Our target is a ricin B lectin domain-containing protein from Agaricomycetes.

Its sequence is: MPALDTGRYIITNVKYGNLAVLPDANDESDIIAGVEENNPGEKWNVTLLNNRKFTIKNHGFDHFAGCETRPEKGDTVFGRERNKQWVIRETRIKGRYTISPTDGDVFWGLPDGESETPITLASTPNDSKNQWTFTETSA

The starting antibody Fv, numbered sequentially along each chain, is: VH: QITLKESGPTLVKPTQTLTLTCTFSGFPARYYALRLSWIRQPPGKALEWLASIQRHDIKRYNPSLKSRLTVTKDTSKNQVVLTMTNMDPVDTATYYCARRGGGGFLYWGQGTLVTVSS VL: DIQMTQSPSSLSTSVGDRVTITCRASQDIEDDLAWYQQKPGKAPKLLIYDATSLKSGVASRFSGSGSGTDFTFTISSLQPEDVATYFCQQRYDRVYTFGQGTKLEIK

Here is the predicted structure of the unmutated complex.
């Protein structure tokens, strides 16, 4: 059972501590690793749908997190106008989640802890660099 | 706003190598937003995708032309360079630089006509 | 390569008329199809993505429908500024092939 409710979140990488950040409102700009700096792109409206999938919409720039169709390892995630449904699933460790597209066995991840590194789809869901925490923000 | 501009020779002789430069602006160099492609259009014919590059040097090439194409970047100059070897008169076309967005190619340069003739 | 076949190749109609252009893919491409408008001497302009989704800032008289192999582009009421060539483009296999275009004119 997913423990994640509809809400506004900061999404933080488990291994590196970087935030998922949409850096601007340009269509298909990559979602990147950032530090907390009150960036308008740091906050995400995460919505649980009736089919138990999620949408992830950037609060600051009003674009949805998306990816290519038939996603592959190494693809980036990016902001776009059209929504995209995601599978958000808690790991064996409480409070740690994977984020994956509905049509691929790949997961949001970071290859390193550097600032501005694009979030890319990875194949190893048990690696903490491919896991995220969701910290609810006040409304 | 995002802008793209193609530059390079307008006339090339058969067998020569074409080098085209796309100069871009309007997205911060510190972010991974480089999703540029080269697309050509022969006069009166369909568009043909040639190559794509992302900021991390992830590159894709049209398989039918791959042996003739190289795409490189210099993000310090906001430039992407296309090299196409062994030019032939059938390669006469308008060459565009385009950036992905909106589920397609959202931003385009004005294009540059390259004529290949002796 | 996935081949994209458009019809008709040209079309002449009156201001206010409904315009319909079709695009057929040589294999199932799901909804991975875009429509572009290109005026003479200009670069293409993206109108519709994912077969049916209207790009922000594009007039609502433009629409797209279809999935799989058969796709339709519609202008509900033709305006003088809509004279152009229209192309479909698939992005299913990341090779990005384009239709040959439909030239639209006003009588």
């Amino acid at each position: 059972m997913p423990a994640l409710d509809t809400g506004r979140y900061i999404i933080t990488n488990v291994k590196y501590g970087n935030l998922a950040v949409l850096p601007d409102a340009n269509d298909e700009s990559d979602i990147i690793a950032g530090v907390e700096e009150n960036n308008p792109g740091e906050k995400w409206n995460v919505t649980l749908l009736n089919n138990r999938k999620f949408t992830i919409k950037n609060h600051g720039f009003d674009h949805f997190a998306g990816c290519e169709t038939r996603p592959e390892k190494g693809d980036t995630v990016f902001g776009r106008e059209r929504n995209k449904q995601w599978v958000i699933r808690e790991t064996r460790i409480k409070g740690r989640y994977t984020i994956s597209p509905t049509d691929g066995d790949v997961f949001w991840g970071l290859p390193d802890g550097e600032s501005e590194t694009p979030i890319t789809l990875a194949s190893t869901p048990n690696d903490s660099k491919n896991q995220w925490t969701f910290t609810e923000t006040s409304a | 706003q995002i802008t793209l501009k193609e530059s390079g020779p307008t006339l090339v002789k058969p067998t020569q190598t074409l080098t085209l430069t796309c100069t871009f602006s309007g997205f911060p160099a510190r972010y991974y937003a480089l999703r540029l492609s080269w697309i050509r259009q022969p006069p009166g014919k369909a568009l043909e995708w040639l190559a794509s590059i992302q900021r991390h040097d992830i590159k894709r090439y049209n398989p039918s032309l791959k042996s003739r194409l190289t795409v490189t970047k210099d993000t310090s100059k906001n430039q992407v360079v296309l090299t196409m070897t062994n030019m032939d008169p059938v390669d006469t076309a308008t060459y565009y630089c385009a950036r992905r967005g909106g589920g397609g190619f959202l931003y385009w340069g004005q294009g540059t006509l390259v004529t290949v003739s002796s | 390569d996935i081949q994209m076949t458009q019809s008709p190749s040209s079309l002449s109609t009156s201001v206010g008329d409904r315009v319909t252009i079709t695009c057929r893919a040589s294999q199932d491409i799901e909804d991975d199809l875009a429509w572009y408008q290109q005026k003479p001497g200009k670069a293409p302009k993206l109108l519709i993505y994912d077969a049916t989704s209207l790009k922000s800032g594009v007039a609502s008289r433009f629409s797209g429908s279809g999935s799989g192999t058969d796709f339709t582009f519609t202008i509900s009421s033709l305006q003088p500024e809509d004279v152009a060539t229209y192309f479909c483009q698939q992005r299913y296999d990341r090779v990005y092939t384009f239709g040959q275009g439909t030239k639209l004119e006003i009588k």

All the structures and binding outcomes here are computed predictions, and none comes from an experiment.

We begin with light-chain Val95 to Pro, in CDR-L3, where the valine makes no lasting contact with the target. The substitution is predicted to improve binding, so this becomes our working design. Proline makes no lasting contact either, but the antibody shifts. Heavy-chain Tyr32 gains contact with target Ile32 and a hydrogen bond to target Glu116, while a salt bridge from light-chain Glu30 to target Arg70 is among the losses. Proline may act indirectly, by restricting the loop's shape.

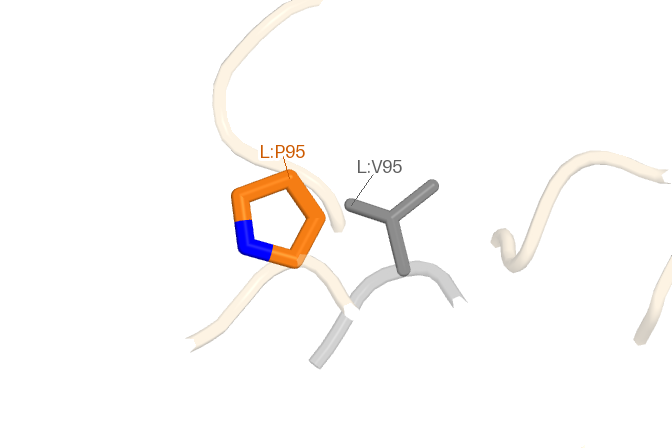
Light-chain Val95 to Pro is shown with the old side chain gray and the new one orange; target residues, blue in these close-ups, are too distant to appear here. The close-ups each come from a single predicted structure, whose polar contacts are dashed; the text follows the consensus of the predictions, so the two can differ.

Next is heavy-chain Tyr31 to Asp, in CDR-H1, where the tyrosine rests against target Asn26. Predicted affinity increases, and we keep the substitution. Aspartate only grazes that asparagine, so the contacts do not explain the gain, though they suggest the ring is dispensable.

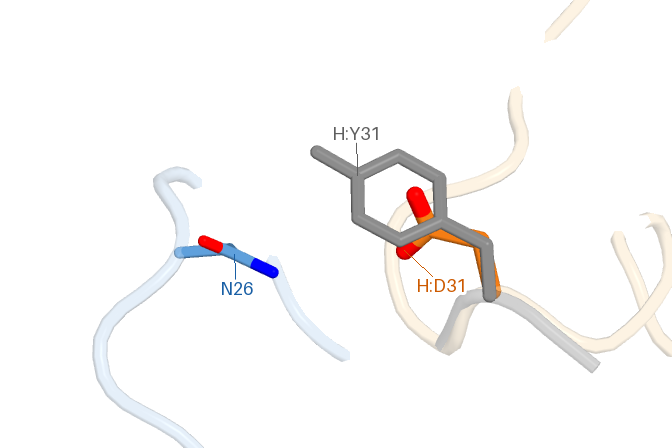
Heavy-chain Tyr31 to Asp is shown beside target Asn26.

Now take light-chain Arg91 to Leu, in CDR-L3. In the working design, this arginine just brushes target Thr69. Predicted affinity decreases sharply, and the arginine stays. The leucine variant has no reliable bound pose to inspect. In the starting design, however, the arginine pairs with target Glu28 and Glu68, so its charge may matter more than that faint touch suggests.

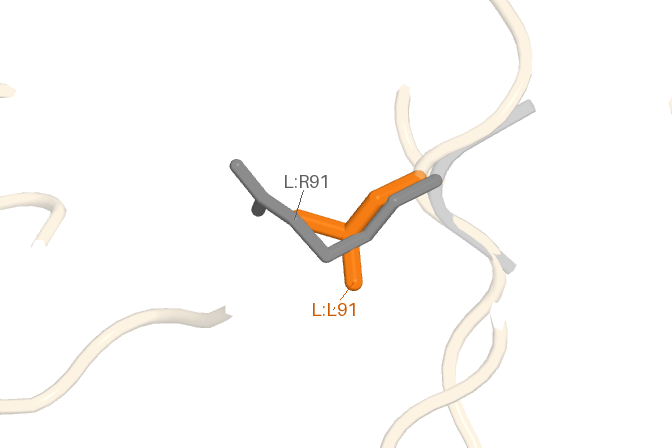
Light-chain Arg91 to Leu is shown with the variant overlaid on the working design's pose.

In CDR-H1, we change heavy-chain Arg35 to Gly. The arginine lies against target Glu28 and hydrogen-bonds to its backbone, while also making a salt bridge with target Asp30 and a hydrogen bond with target Thr76. This is predicted to impair binding severely, so we leave it behind. Glycine holds none of those contacts, and the pose shifts, with heavy-chain Arg100 now pairing with target Asp30. That rearrangement apparently cannot replace a side chain that ties several target residues together.

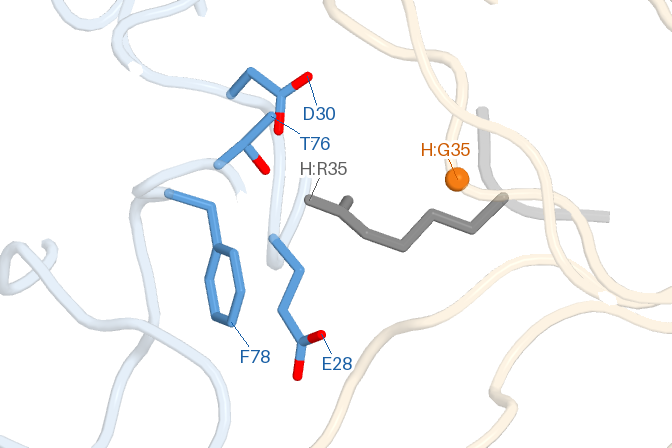
Heavy-chain Arg35 to Gly is shown with target Glu28, Asp30, Thr76 and Phe78.

What about heavy-chain Arg55 to Ser? This CDR-H2 arginine forms a salt bridge with target Glu116. Predicted affinity decreases, and the working design stands. Serine finds a hydrogen bond to target Asp30, and heavy-chain Arg35 gains salt bridges, but target Glu116 loses both its arginine partner and its hydrogen bond from heavy-chain Tyr32. A long, positive side chain probably suits this acidic spot better than a short, neutral one.

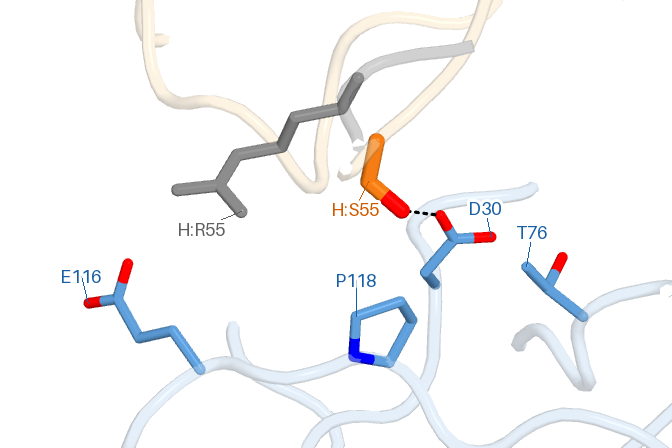
Heavy-chain Arg55 to Ser is shown with target Asp30, Thr76, Glu116 and Pro118.

Staying in CDR-H2, we try heavy-chain Arg60 to Asp. The arginine pairs with target Asp75 and hydrogen-bonds to the backbone of target Lys73. The substitution is predicted to impair binding and is not kept. Aspartate makes no persistent contact, and the hydrogen bond between heavy-chain Gln54 and target Thr76 also disappears. The likely cost is trading a salt bridge for a negative charge near an acidic loop.

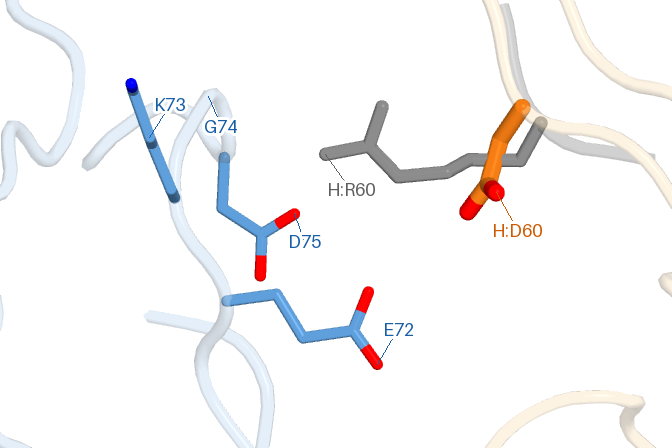
Heavy-chain Arg60 to Asp is shown with target Glu72, Lys73, Gly74 and Asp75.

Our next design carries heavy-chain Tyr32 to Ile, in CDR-H1. The tyrosine nestles among target Pro23, Ser29, Ile32 and Glu116 and hydrogen-bonds to that glutamate, while its backbone bonds to the backbone of target Asp30. We see a large decrease in predicted affinity, so we retain tyrosine. The new isoleucine keeps none of these interactions. Being hydrophobic seems insufficient here, perhaps because a shorter, branched side chain cannot fill the space of a flat ring.

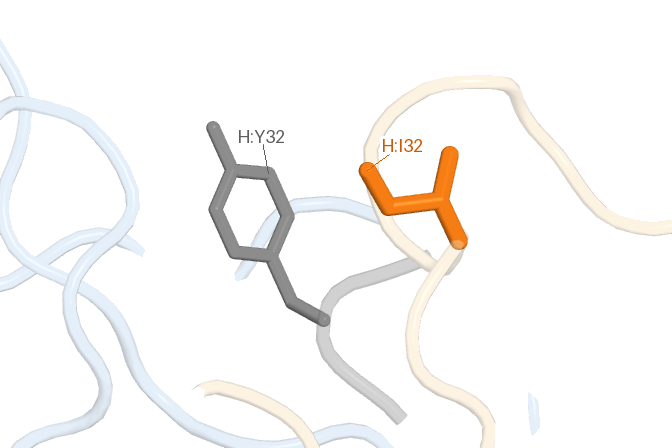
Heavy-chain Tyr32 to Ile is shown with the working design overlaid on the variant's pose.

At the same position, starting from the same contacts, we try heavy-chain Tyr32 to His. This is predicted to impair binding too, though less severely, and tyrosine stays. Histidine preserves the backbone bond and still lies against target Pro23, Ser29 and Ile32, but it no longer engages target Glu116. A smaller, more polar ring seems to do only part of the job.

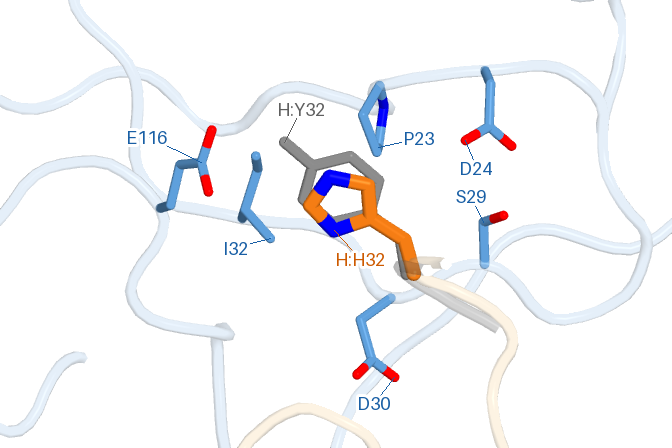
Heavy-chain Tyr32 to His is shown with target Pro23, Asp24, Ser29, Asp30, Ile32 and Glu116.

We move to CDR-H3 for heavy-chain Arg100 to Ser. Here the arginine makes salt bridges with target Glu28 and Glu68. Predicted affinity decreases, so we set this design aside. Serine only skims target Glu28, and presumably lacks both the reach and the charge to hold these glutamates.

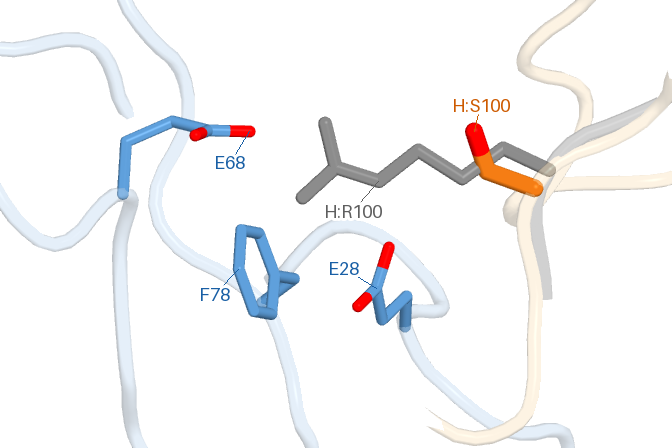
Heavy-chain Arg100 to Ser is shown with target Glu28, Glu68 and Phe78.

Now consider light-chain Arg94 to His, in CDR-L3. The arginine lies along target Glu72, forms salt bridges with it and target Asp75, and hydrogen-bonds to the backbone of target Arg70. Histidine is predicted to impair binding, and we keep arginine. The new side chain has no stable partner on the target, probably because it is shorter and mostly uncharged at neutral pH.

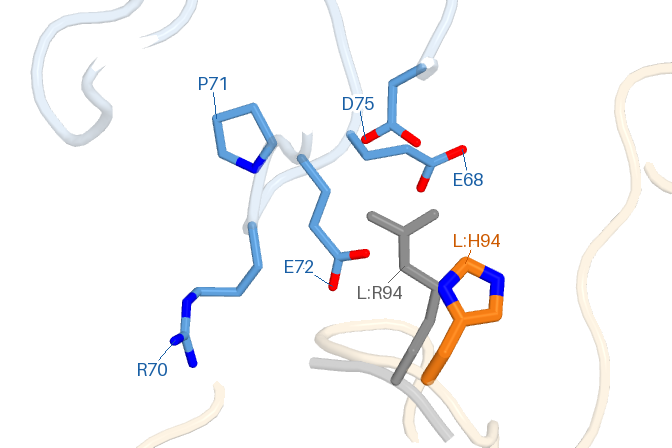
Light-chain Arg94 to His is shown with target Glu68, Arg70, Pro71, Glu72 and Asp75.

Back in CDR-H1, we take heavy-chain Arg35 to Val. Recall that this arginine links target Glu28, Asp30 and Thr76. Predicted affinity decreases steeply, leaving the working design unchanged. Valine makes no lasting contact, and new interactions from heavy-chain Arg100 and light-chain Arg91 do not appear to compensate. Since valine and glycine both fare so poorly, the likely cause is the missing arginine network more than glycine's flexibility.

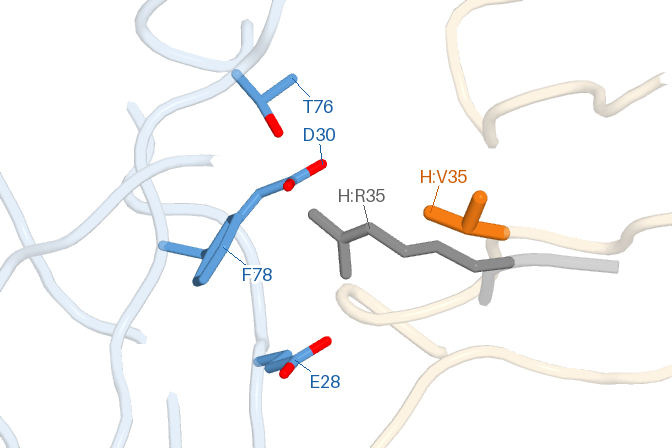
Heavy-chain Arg35 to Val is shown with target Glu28, Asp30, Thr76 and Phe78.

Then comes light-chain Arg91 to Ser, which puts a small polar residue where arginine lightly touches target Thr69. This is predicted to impair binding greatly, and we do not keep it. As with leucine, no dependable pose emerges, so contacts cannot tell us why. With neither a greasy nor a polar replacement tolerated, we can infer a need for arginine's charge or length.

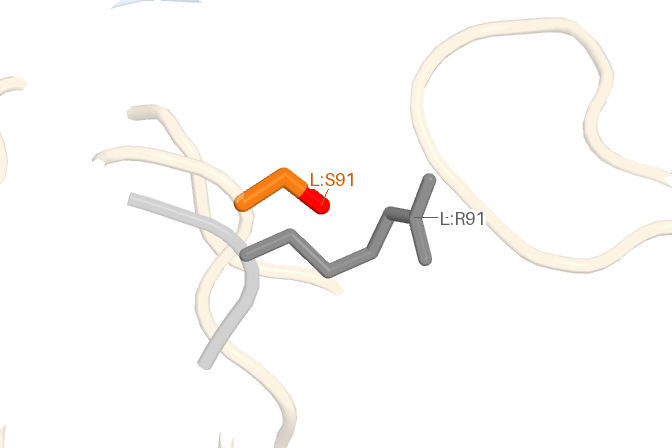
Light-chain Arg91 to Ser is shown with the variant overlaid on the working design's pose.

We turn to heavy-chain Pro28 to Ser, in CDR-H1, where proline has no consistent contact with the target. Predicted affinity increases, and serine joins the working design. It has no consistent contact either, so the interface offers no direct explanation. Releasing the proline's constraint might help the loop settle.

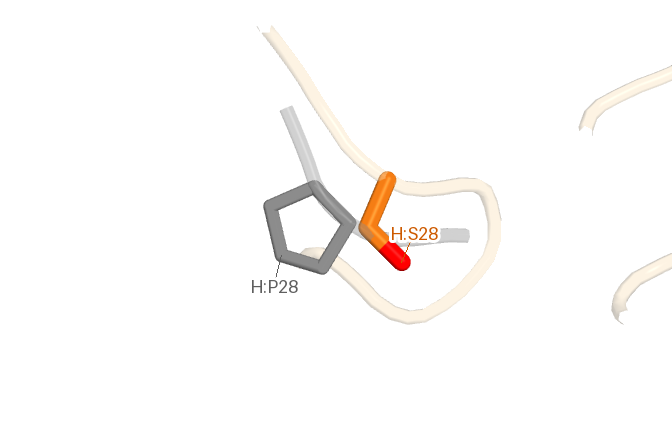
Heavy-chain Pro28 to Ser is shown, with no target residue near enough to draw.

On that background, we try heavy-chain Tyr32 to Phe. The tyrosine still sits among target Pro23, Ser29, Ile32 and Glu116, hydrogen-bonding to the glutamate. Predicted affinity is essentially unchanged, and the working design keeps tyrosine. Phenylalanine loses that hydrogen bond but preserves the packing and the backbone bond to target Asp30. Alongside isoleucine and histidine, this suggests that the six-membered ring matters more than the hydroxyl.

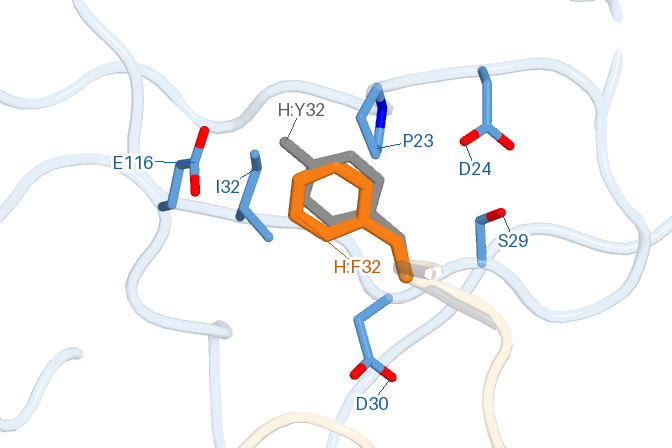
Heavy-chain Tyr32 to Phe is shown with target Pro23, Asp24, Ser29, Asp30, Ile32 and Glu116.

The best design of the series therefore combines light-chain Val95 to Pro with heavy-chain Tyr31 to Asp and Pro28 to Ser. Its predicted affinity is far higher than the starting design's, and its interface is modelled with confidence.

Its sequence is: VH: QITLKESGPTLVKPTQTLTLTCTFSGFSARDYALRLSWIRQPPGKALEWLASIQRHDIKRYNPSLKSRLTVTKDTSKNQVVLTMTNMDPVDTATYYCARRGGGGFLYWGQGTLVTVSS VL: DIQMTQSPSSLSTSVGDRVTITCRASQDIEDDLAWYQQKPGKAPKLLIYDATSLKSGVASRFSGSGSGTDFTFTISSLQPEDVATYFCQQRYDRPYTFGQGTKLEIK

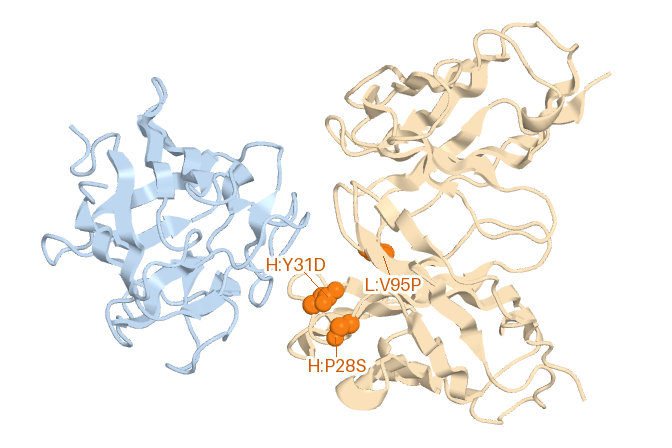
The whole complex is shown with the target pale blue, the antibody pale orange, and light-chain Pro95 and heavy-chain Ser28 and Asp31 as orange spheres.

So what does this target want from a binder? The predictions favor arginines facing its acidic loops. Heavy-chain Arg35 holds target Glu28, Asp30 and Thr76, and light-chain Arg91 pairs with target Glu28 in the best design. These are the costliest arginines to replace among those tried. Support comes from heavy-chain Arg55 at target Glu116, heavy-chain Arg100 at target Glu28 and Glu68, and heavy-chain Arg60 and light-chain Arg94 along the target loop from Arg70 to Asp75.

The predictions also favor tyrosine or phenylalanine at heavy-chain position 32, against target Pro23 and Ile32. Where direct contact is slight or absent, they prefer light-chain Pro95 and heavy-chain Ser28 and Asp31, possibly through effects on loop shape. What they advise against is exchanging those arginines for shorter neutral or acidic residues, or giving up the aromatic ring for a branched side chain or a smaller, polar ring.